User: The target is a type II toxin-antitoxin system VapC family toxin from Saprospirales.

Target sequence: MNGKFLLDTNAVIGLLGGDAGLVQLLQSAVWVGVPVIVELEFLSFPNLSSSDEVLFAQFKNRVEIISLDAADTALLQQIIQLRRGFNLKLPDTIIAATALQRQAALLSNDAVFRRISSLSLQTF

Starting nanobody, numbered sequentially along the chain: EVQLVESGGGLVQAGGSLRLFCAASGFPFGFILMAWLRQAPGKRREWVALILDEGNPDYADSVKDRFTISRDNAKNTVSLQMNSLKPEDTAIYFCARVALGKDPLWGQGTQVTVSS

Predicted complex (target, then binder):
Amino acid sequence: MNGKFLLDTNAVIGLLGGDAGLVQLLQSAVWVGVPVIVELEFLSFPNLSSSDEVLFAQFKNRVEIISLDAADTALLQQIIQLRRGFNLKLPDTIIAATALQRQAALLSNDAVFRRISSLSLQTF
Amino acid sequence: EVQLVESGGGLVQAGGSLRLFCAASGFPFGFILMAWLRQAPGKRREWVALILDEGNPDYADSVKDRFTISRDNAKNTVSLQMNSLKPEDTAIYFCARVALGKDPLWGQGTQVTVSS
Repeated sequence: MNGKFLLDTNAVIGLLGGDAGLVQLLQSAVWVGVPVIVELEFLSFPNLSSSDEVLFAQFKNRVEIISLDAADTALLQQIIQLRRGFNLKLPDTIIAATALQRQAALLSNDAVFRRISSLSLQTF
Repeated sequence: EVQLVESGGGLVQAGGSLRLFCAASGFPFGFILMAWLRQAPGKRREWVALILDEGNPDYADSVKDRFTISRDNAKNTVSLQMNSLKPEDTAIYFCARVALGKDPLWGQGTQVTVSS
């Protein structure tokens, strides 16, 4: 398992909410990534307090936020292939493709990711 | 149950130093934002310093370069080293935990009194 993890939105929520398993797992991680679409979803929640926003800003300093860049043609092609092949919503394909590109385990409880056999999926 | 216990407060002369400690229990300590706040008599509680896990700390402008926050995840403690103390630093100092989706948790506070 090389210690590289990519987080979906619920994993970020769980971690920053103090989930003991996530904290223990990620304290020893070599690399932790968060796709920018996950950041957008998190910061779009209507009930975030100012202290929640400070917490997330501090969290961003400890992880890699991964952009979706139009010049990254390999990633874009991977997203297209996953969407065509697995009947997944576009945000899910972006998350999965990012994990594959970075050779990271995706931390997610969403069962739809089990459709992608090449994806290292870790539930929590 | 989740608990925060502050200690290390006291009376100190202006220009002096003091180190505060916060012992945390009942929650996993990593990736949780820990903070020191203070409340002077007749004033609002104000933010002093914050630290997420062993990452980059942040400070209020009024204490920058004089105070240092640190955490020891093995001991579940947060500390605040306070140097070059001024009478306006007189306050009750509170340790706080900020976690997403949970009410902020505060300790009972520890009194710091800086005499001229």

Advisor: All the structures and binding changes discussed here are computed predictions, not measurements.

User: Would N56H+D58E be predicted to mature affinity?

Advisor: Yes, predicted affinity improves. The binder's Asn56 and Asp58, both in CDR2, only graze the target's Gln58. The new His56 rests against the target's Asn61, while the longer Glu58 lies along the target's Gln58 and hydrogen-bonds to it. Extra reach probably suits this polar patch, though neither substitution can be credited alone. This mutant becomes the best design so far.

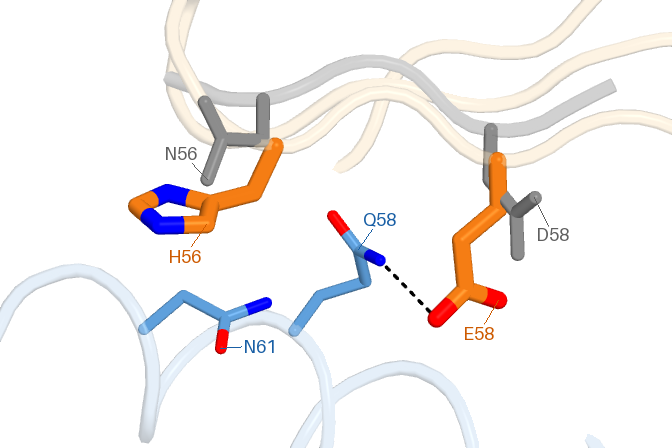
N56H+D58E near the target's Gln58 and Asn61, with old side chains in gray, new ones in orange and target residues in blue. Throughout, dashed lines are the polar contacts of just the one model drawn; a bond that most other predictions lack is treated as absent in the text.

User: What is the predicted binding consequence of K102S on that design?

Advisor: None. Lys102, in CDR3, just brushes the target's Gly17, and serine makes no lasting contact. The long, charged side chain seems to contribute little, and the substitution is not kept.

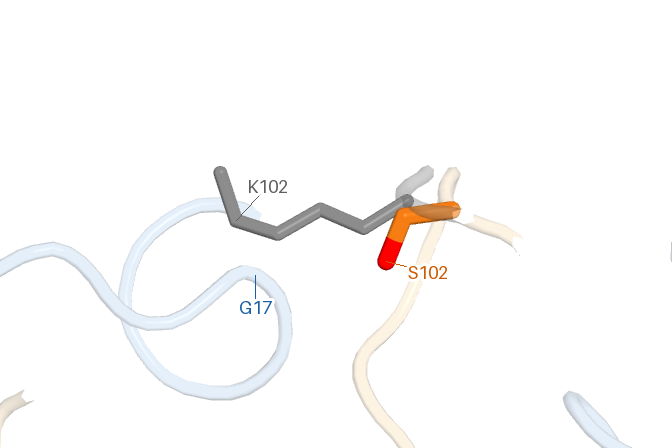
K102S beside the target's Gly17.

User: Is P28T expected to be deleterious to binding?

Advisor: Yes, it is predicted to be deleterious. Pro28, in CDR1, sits against Ala20 and Val23 on a target helix, whereas threonine keeps only Val23. Proline's nonpolar ring may fit these small hydrophobic residues better, and may also steady the loop. Pro28 stays.

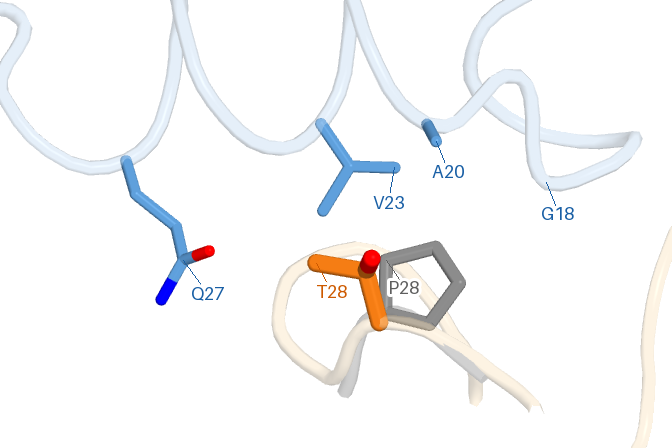
P28T with the target's Gly18, Ala20, Val23 and Gln27.

User: Is predicted binding increased, decreased or unchanged by L50Q?

Advisor: Sharply decreased. Leu50, in CDR2, leans on the target's Gln58, and so does glutamine, so the contacts do not explain the drop. A hydrophobic side chain may be needed here to support the binding surface. Leu50 is retained.

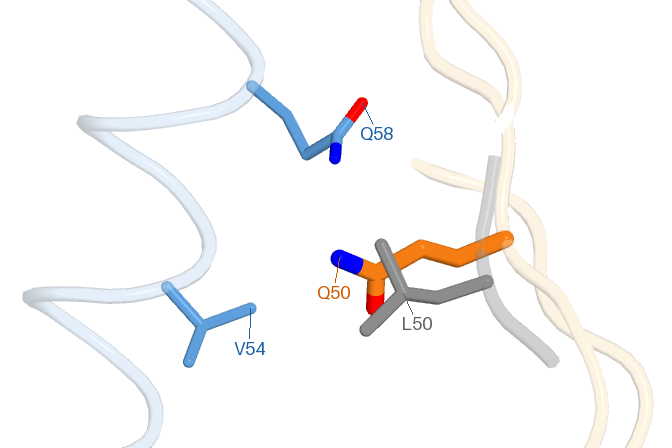
L50Q with the target's Val54 and Gln58.

User: Would G30W count as affinity-maturing in the predictions?

Advisor: No, it severely erodes predicted affinity. Gly30, in CDR1, lies at the fringe of the target's Val23, Gln27 and Arg62. With tryptophan, the complex can no longer be modelled reliably, so there are no new contacts to read. The large ring may be hard to accommodate, and it is dropped.

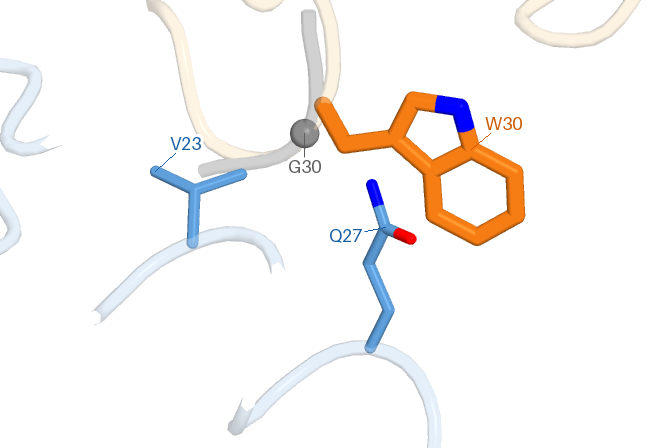
G30W near the target's Val23 and Gln27.

User: How would you sum up the modelled effect of F31M+L50G on binding?

Advisor: A steep decline. The binder's Phe31 nestles among the target's Leu15, Leu26, Gln27, Phe59 and Arg62, and Leu50 meets the target's Gln58. The mutant has no dependable binding arrangement. Giving up an aromatic ring and a leucine side chain plausibly removes much hydrophobic support, but the blame cannot be divided. Neither substitution is kept.

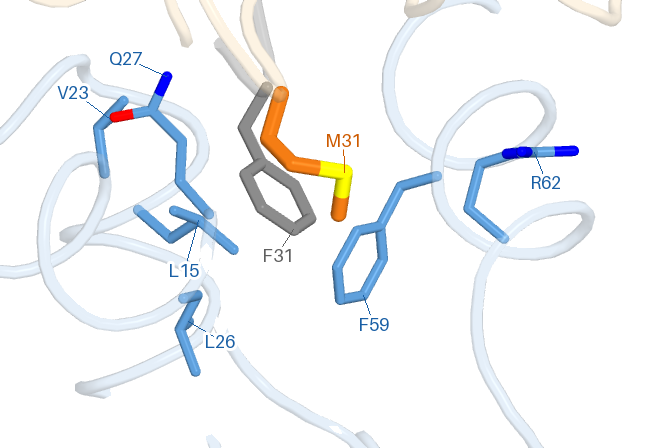
F31M among the target's Leu15, Val23, Leu26, Gln27, Phe59 and Arg62.

User: Does H56Q+L100S harm predicted binding?

Advisor: Yes, badly. Leu100, in CDR3, contacts the target's Ile13, Leu16, Phe42 and Asp52, and its backbone hydrogen-bonds to that of Leu16. Serine preserves the Leu16 interactions and hydrogen-bonds to Asp52, but loses Ile13 and Phe42. Meanwhile, the binder's Gln56 gives up the target's Asn61 and only skims its Gln58. Lost hydrophobic burial is a likely cause, although either substitution could contribute. Both are discarded.

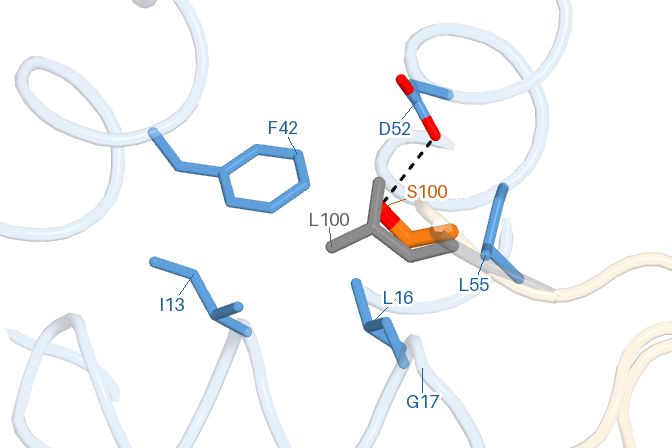
L100S with the target's Ile13, Leu16, Gly17, Phe42, Asp52 and Leu55.

User: Classify the computed effect of K102T on binding.

Advisor: Essentially unchanged. Like serine, threonine loses the lysine's faint contact with the target's Gly17 at no evident cost, which suggests a tolerant position. The best design so far keeps Lys102.

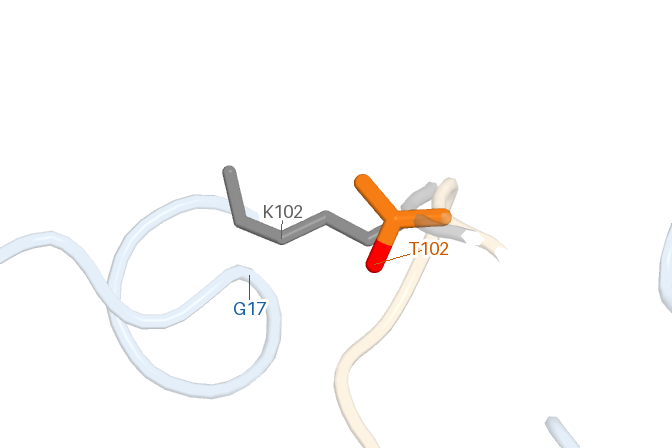
K102T beside the target's Gly17.

User: Is F31W predicted to be an affinity-maturing change?

Advisor: Yes, it matures predicted affinity. Tryptophan keeps phenylalanine's contacts with the target's Leu15, Leu26, Phe59 and Arg62, gives up Gln27, and reaches Val23, Val32 and Val63. It also hydrogen-bonds to the backbone of Leu26. The larger ring appears to fill this mostly hydrophobic pocket more completely, while offering an NH donor that phenylalanine lacks. Trp31 joins His56 and Glu58 in the best design so far.

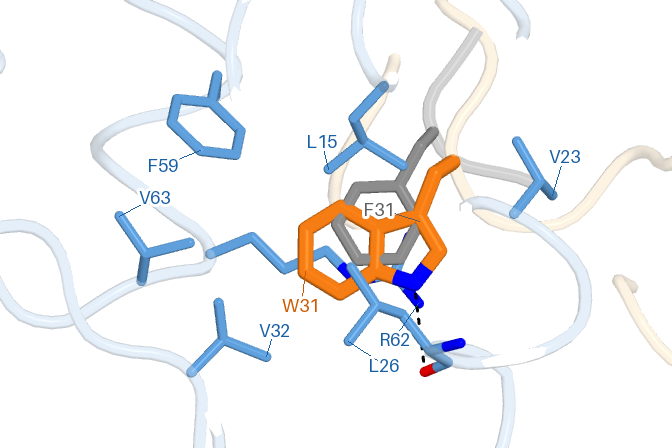
F31W among the target's Leu15, Val23, Leu26, Val32, Phe59, Arg62 and Val63.

User: Briefly, what is the expected binding consequence of I51V?

Advisor: None to speak of. At this CDR2 position, isoleucine and valine both make only glancing contact with the target's Gln58. Elsewhere, the binder's Gly30 gains a backbone hydrogen bond to the target's Gln27, and Trp31 touches that residue too, without a clear benefit. Ile51 stays.

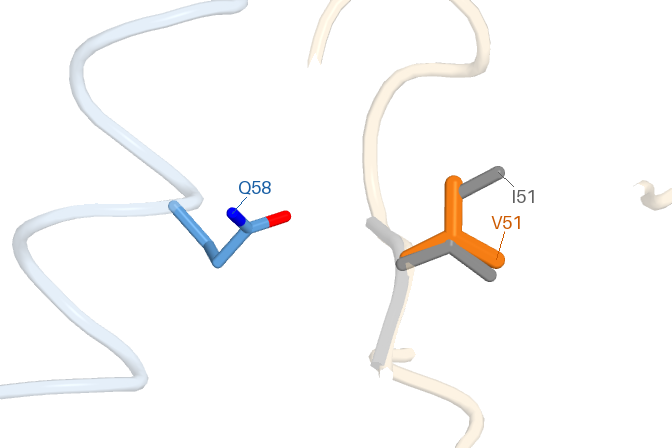
I51V near the target's Gln58.

User: Is G101P deleterious to modelled binding?

Advisor: Yes, deleterious. Gly101, in CDR3, lightly touches the target's Asp52, and proline has no stable contact. The binder's Leu100 picks up the target's Leu55, but Lys102 loses a hydrogen bond to the backbone of the target's Gly17. Proline restricts the backbone and has no amide NH, so it may reshape the loop unfavorably. Gly101 is retained.

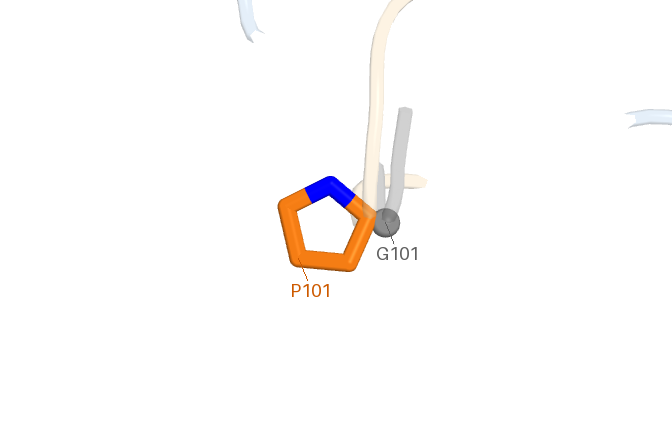
G101P, with no target residue close enough to be drawn.

User: Does L50D increase predicted binding, decrease it or leave it unchanged?

Advisor: It decreases it greatly. Leu50 now contacts the target's Val54 and Gln58. Aspartate keeps Gln58 and hydrogen-bonds to it, but loses Val54. The binder's Gly30 and Leu52 also lose backbone hydrogen bonds to the target's Arg62 and Gln58, respectively, and Trp31 slips off the target's Val23. Together with L50Q, this suggests that a polar residue cannot replace leucine's hydrophobic support, so Leu50 stays.

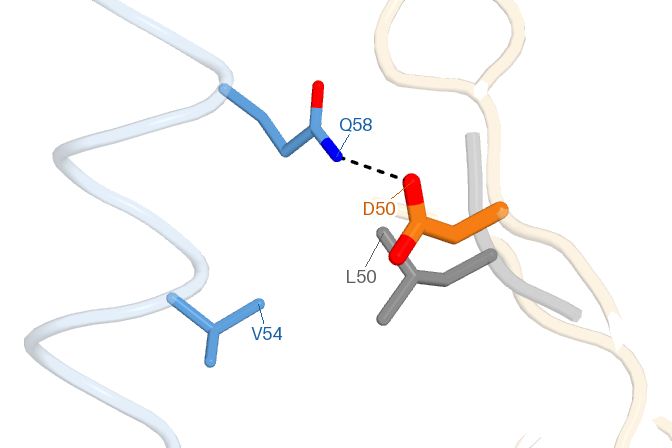
L50D with the target's Val54 and Gln58.

User: Would W31T be expected to mature affinity?

Advisor: No, predicted affinity falls drastically, and no trustworthy model of the complex emerges. Threonine is presumably too small and polar to span the target's pocket around Leu15, Leu26, Val32 and Phe59 as tryptophan does. Trp31 remains, and looks like a principal anchor.

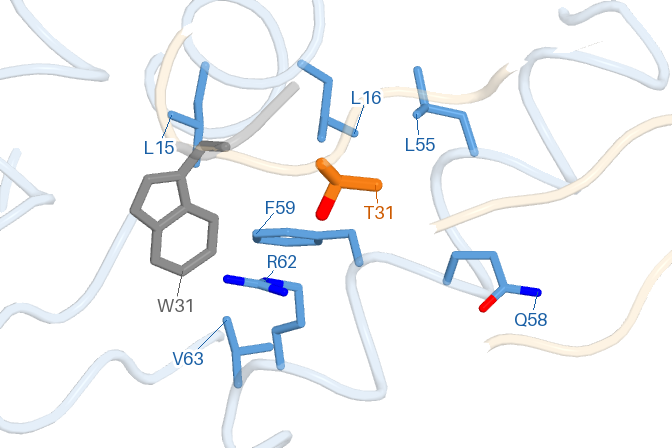
W31T with the target's Leu15, Leu16, Leu55, Gln58, Phe59, Arg62 and Val63.

User: In short, what does D53L do to computed binding?

Advisor: It brings a large decline. Asp53, in CDR2, lies against the target's Arg62, with which it forms a salt bridge in the starting design. Leucine still touches Arg62, and the binder's His56 now does too. However, Gly30 loses its backbone hydrogen bond to that arginine, and Trp31 loses the target's Val23 and Arg62. The negative charge may help hold the arginine where CDR1 can use it. Asp53 is kept.

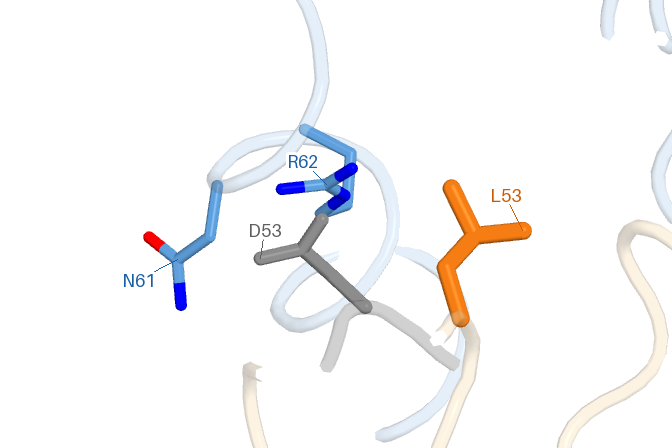
D53L with the target's Asn61 and Arg62.

User: Is P28I+G30W predicted to be detrimental to binding?

Advisor: Yes, it is. The binder's Ile28 keeps the target's Val23 but trades Ala20 for Gln24. Trp30 rests on the target's Gln27 and preserves glycine's backbone hydrogen bond to Arg62. The added contacts bring no net benefit, in line with the earlier setbacks from replacing Pro28 and from introducing Trp30, though their shares here are unknown. Neither is carried forward.

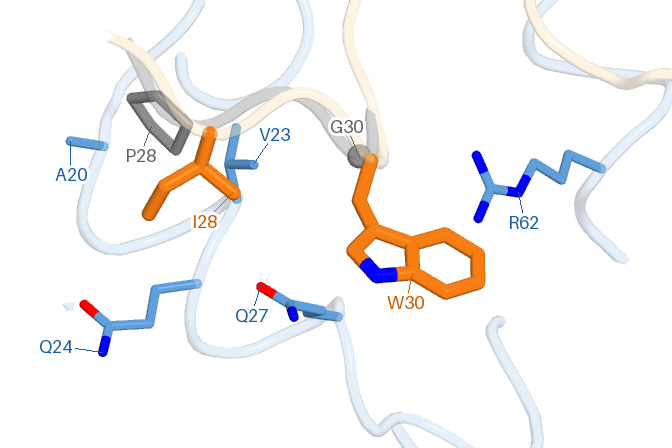
P28I+G30W with the target's Ala20, Val23, Gln24, Gln27 and Arg62.

User: How would you classify the predicted effect of L52E on binding?

Advisor: Strongly decreased. Leu52, in CDR2, contacts the target's Arg62 and makes a backbone hydrogen bond to its Gln58. Glutamate merely rests against Gln58. The binder's Asp53 regains its salt bridge, but Gly30 and His56 lose backbone hydrogen bonds to the target's Arg62 and Gln58, respectively. A charge here seems to unsettle the surrounding fit, even with an arginine nearby. Leu52 stays.

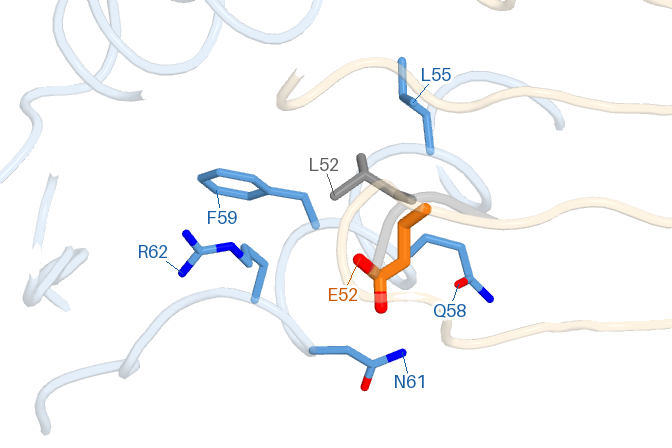
L52E with the target's Leu55, Gln58, Phe59, Asn61 and Arg62.

User: Do the predictions make G30S an affinity-maturing change?

Advisor: Yes, predicted affinity rises. Serine makes the same backbone hydrogen bond to the target's Arg62 as glycine, and the binder's Asp53 gains contact with the target's Asn61. The local contacts do not explain the gain, but a small side chain might steady CDR1 without tryptophan's bulk. Ser30 enters the best design so far.

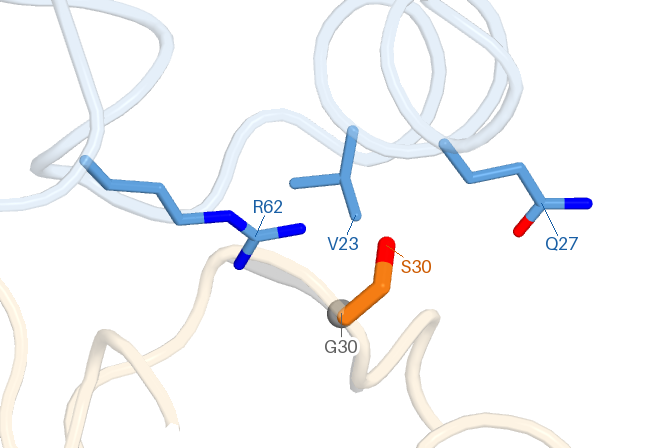
G30S with the target's Val23, Gln27 and Arg62.

User: What is the modelled binding consequence of P28T+H56N?

Advisor: A severe decline. Thr28 again loses the target's Ala20, and Asn56 only grazes the target's Gln58 and Asn61, where histidine rests firmly on Asn61. The binder's Ser30, Trp31 and Asp53 also lose their hold on the target's Arg62, Val23 and Asn61, respectively. The drop exceeds that of P28T alone, hinting that His56 matters, although the parent designs differ. Both substitutions are dropped.

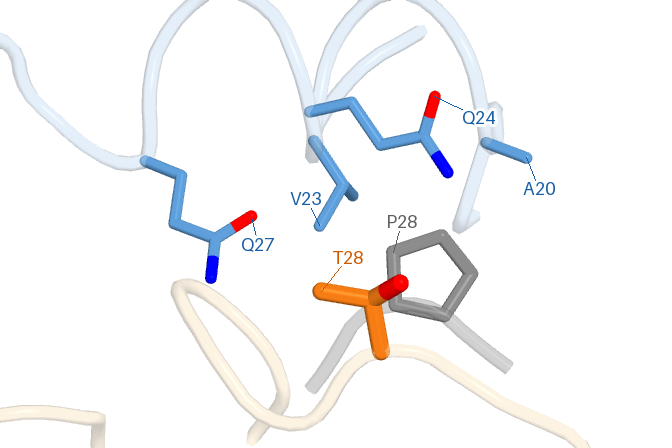
P28T with the target's Ala20, Val23, Gln24 and Gln27.

User: Is A99L deleterious to predicted binding?

Advisor: No, it is predicted to be advantageous. At this CDR3 position, both alanine and leucine lie against the target's Gly17. The binder's Gly101 gains a backbone hydrogen bond to the target's Asp52, while Lys102 loses its bond to the Gly17 backbone. Leucine may cover the exposed surface at this glycine better and shift the loop favorably. The substitution is kept.

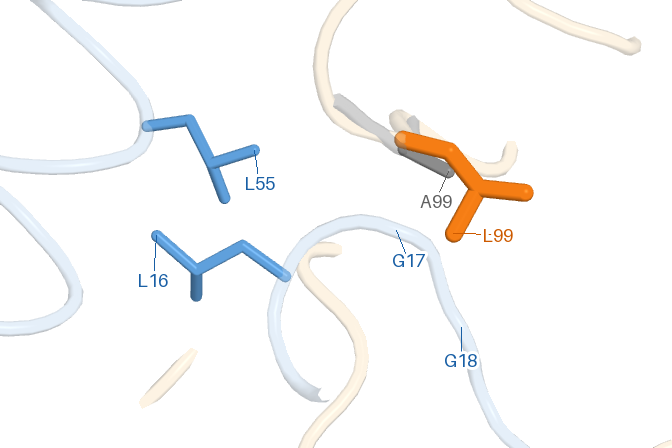
A99L with the target's Leu16, Gly17, Gly18 and Leu55.

User: Which design is best overall?

Advisor: The one carrying G30S+F31W+N56H+D58E+A99L. It is predicted to bind far better than the starting nanobody, with a confidently modelled interface.

Its sequence is: EVQLVESGGGLVQAGGSLRLFCAASGFPFSWILMAWLRQAPGKRREWVALILDEGHPEYADSVKDRFTISRDNAKNTVSLQMNSLKPEDTAIYFCARVLLGKDPLWGQGTQVTVSS

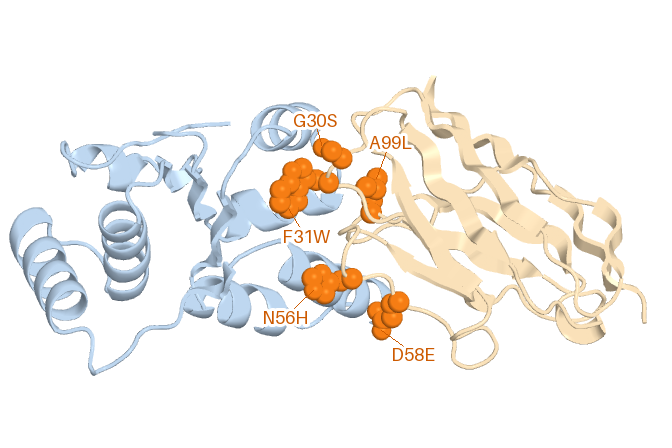
The final complex, with the target in pale blue, the binder in pale orange and side chains that differ from the start as orange spheres.

User: What does this target want from a binder?

Advisor: The predictions favor hydrophobic anchors on a largely helical surface. Binder position 31 wants a large aromatic residue, with tryptophan the best tried, to fill the pocket around the target's Leu15, Leu26 and Phe59 and bond to the Leu26 backbone. The binder's Leu100 appears to anchor CDR3 against the target's Ile13, Leu16 and Phe42, supported by leucine at 99 and glycine at 101. In CDR1, proline is favored at 28 and a small serine at 30.

Along the target helix running from Val54 to Arg62, the predictions favor leucine at binder positions 50 and 52, with the unvaried Leu33 also in contact. Polar partners belong beside them: Asp53 at the target's Arg62, and His56 and Glu58, which help as a pair, at its Asn61 and Gln58. Binder positions 51 and 102 tolerate the substitutions tried.

The models argue against shrinking the anchors, placing polar or charged side chains at 50 or 52, replacing Asp53 with a hydrophobic residue, adding great bulk at 30 or putting proline at 101. In these mutants, a new hydrogen bond or salt bridge does not make up for a lost leucine.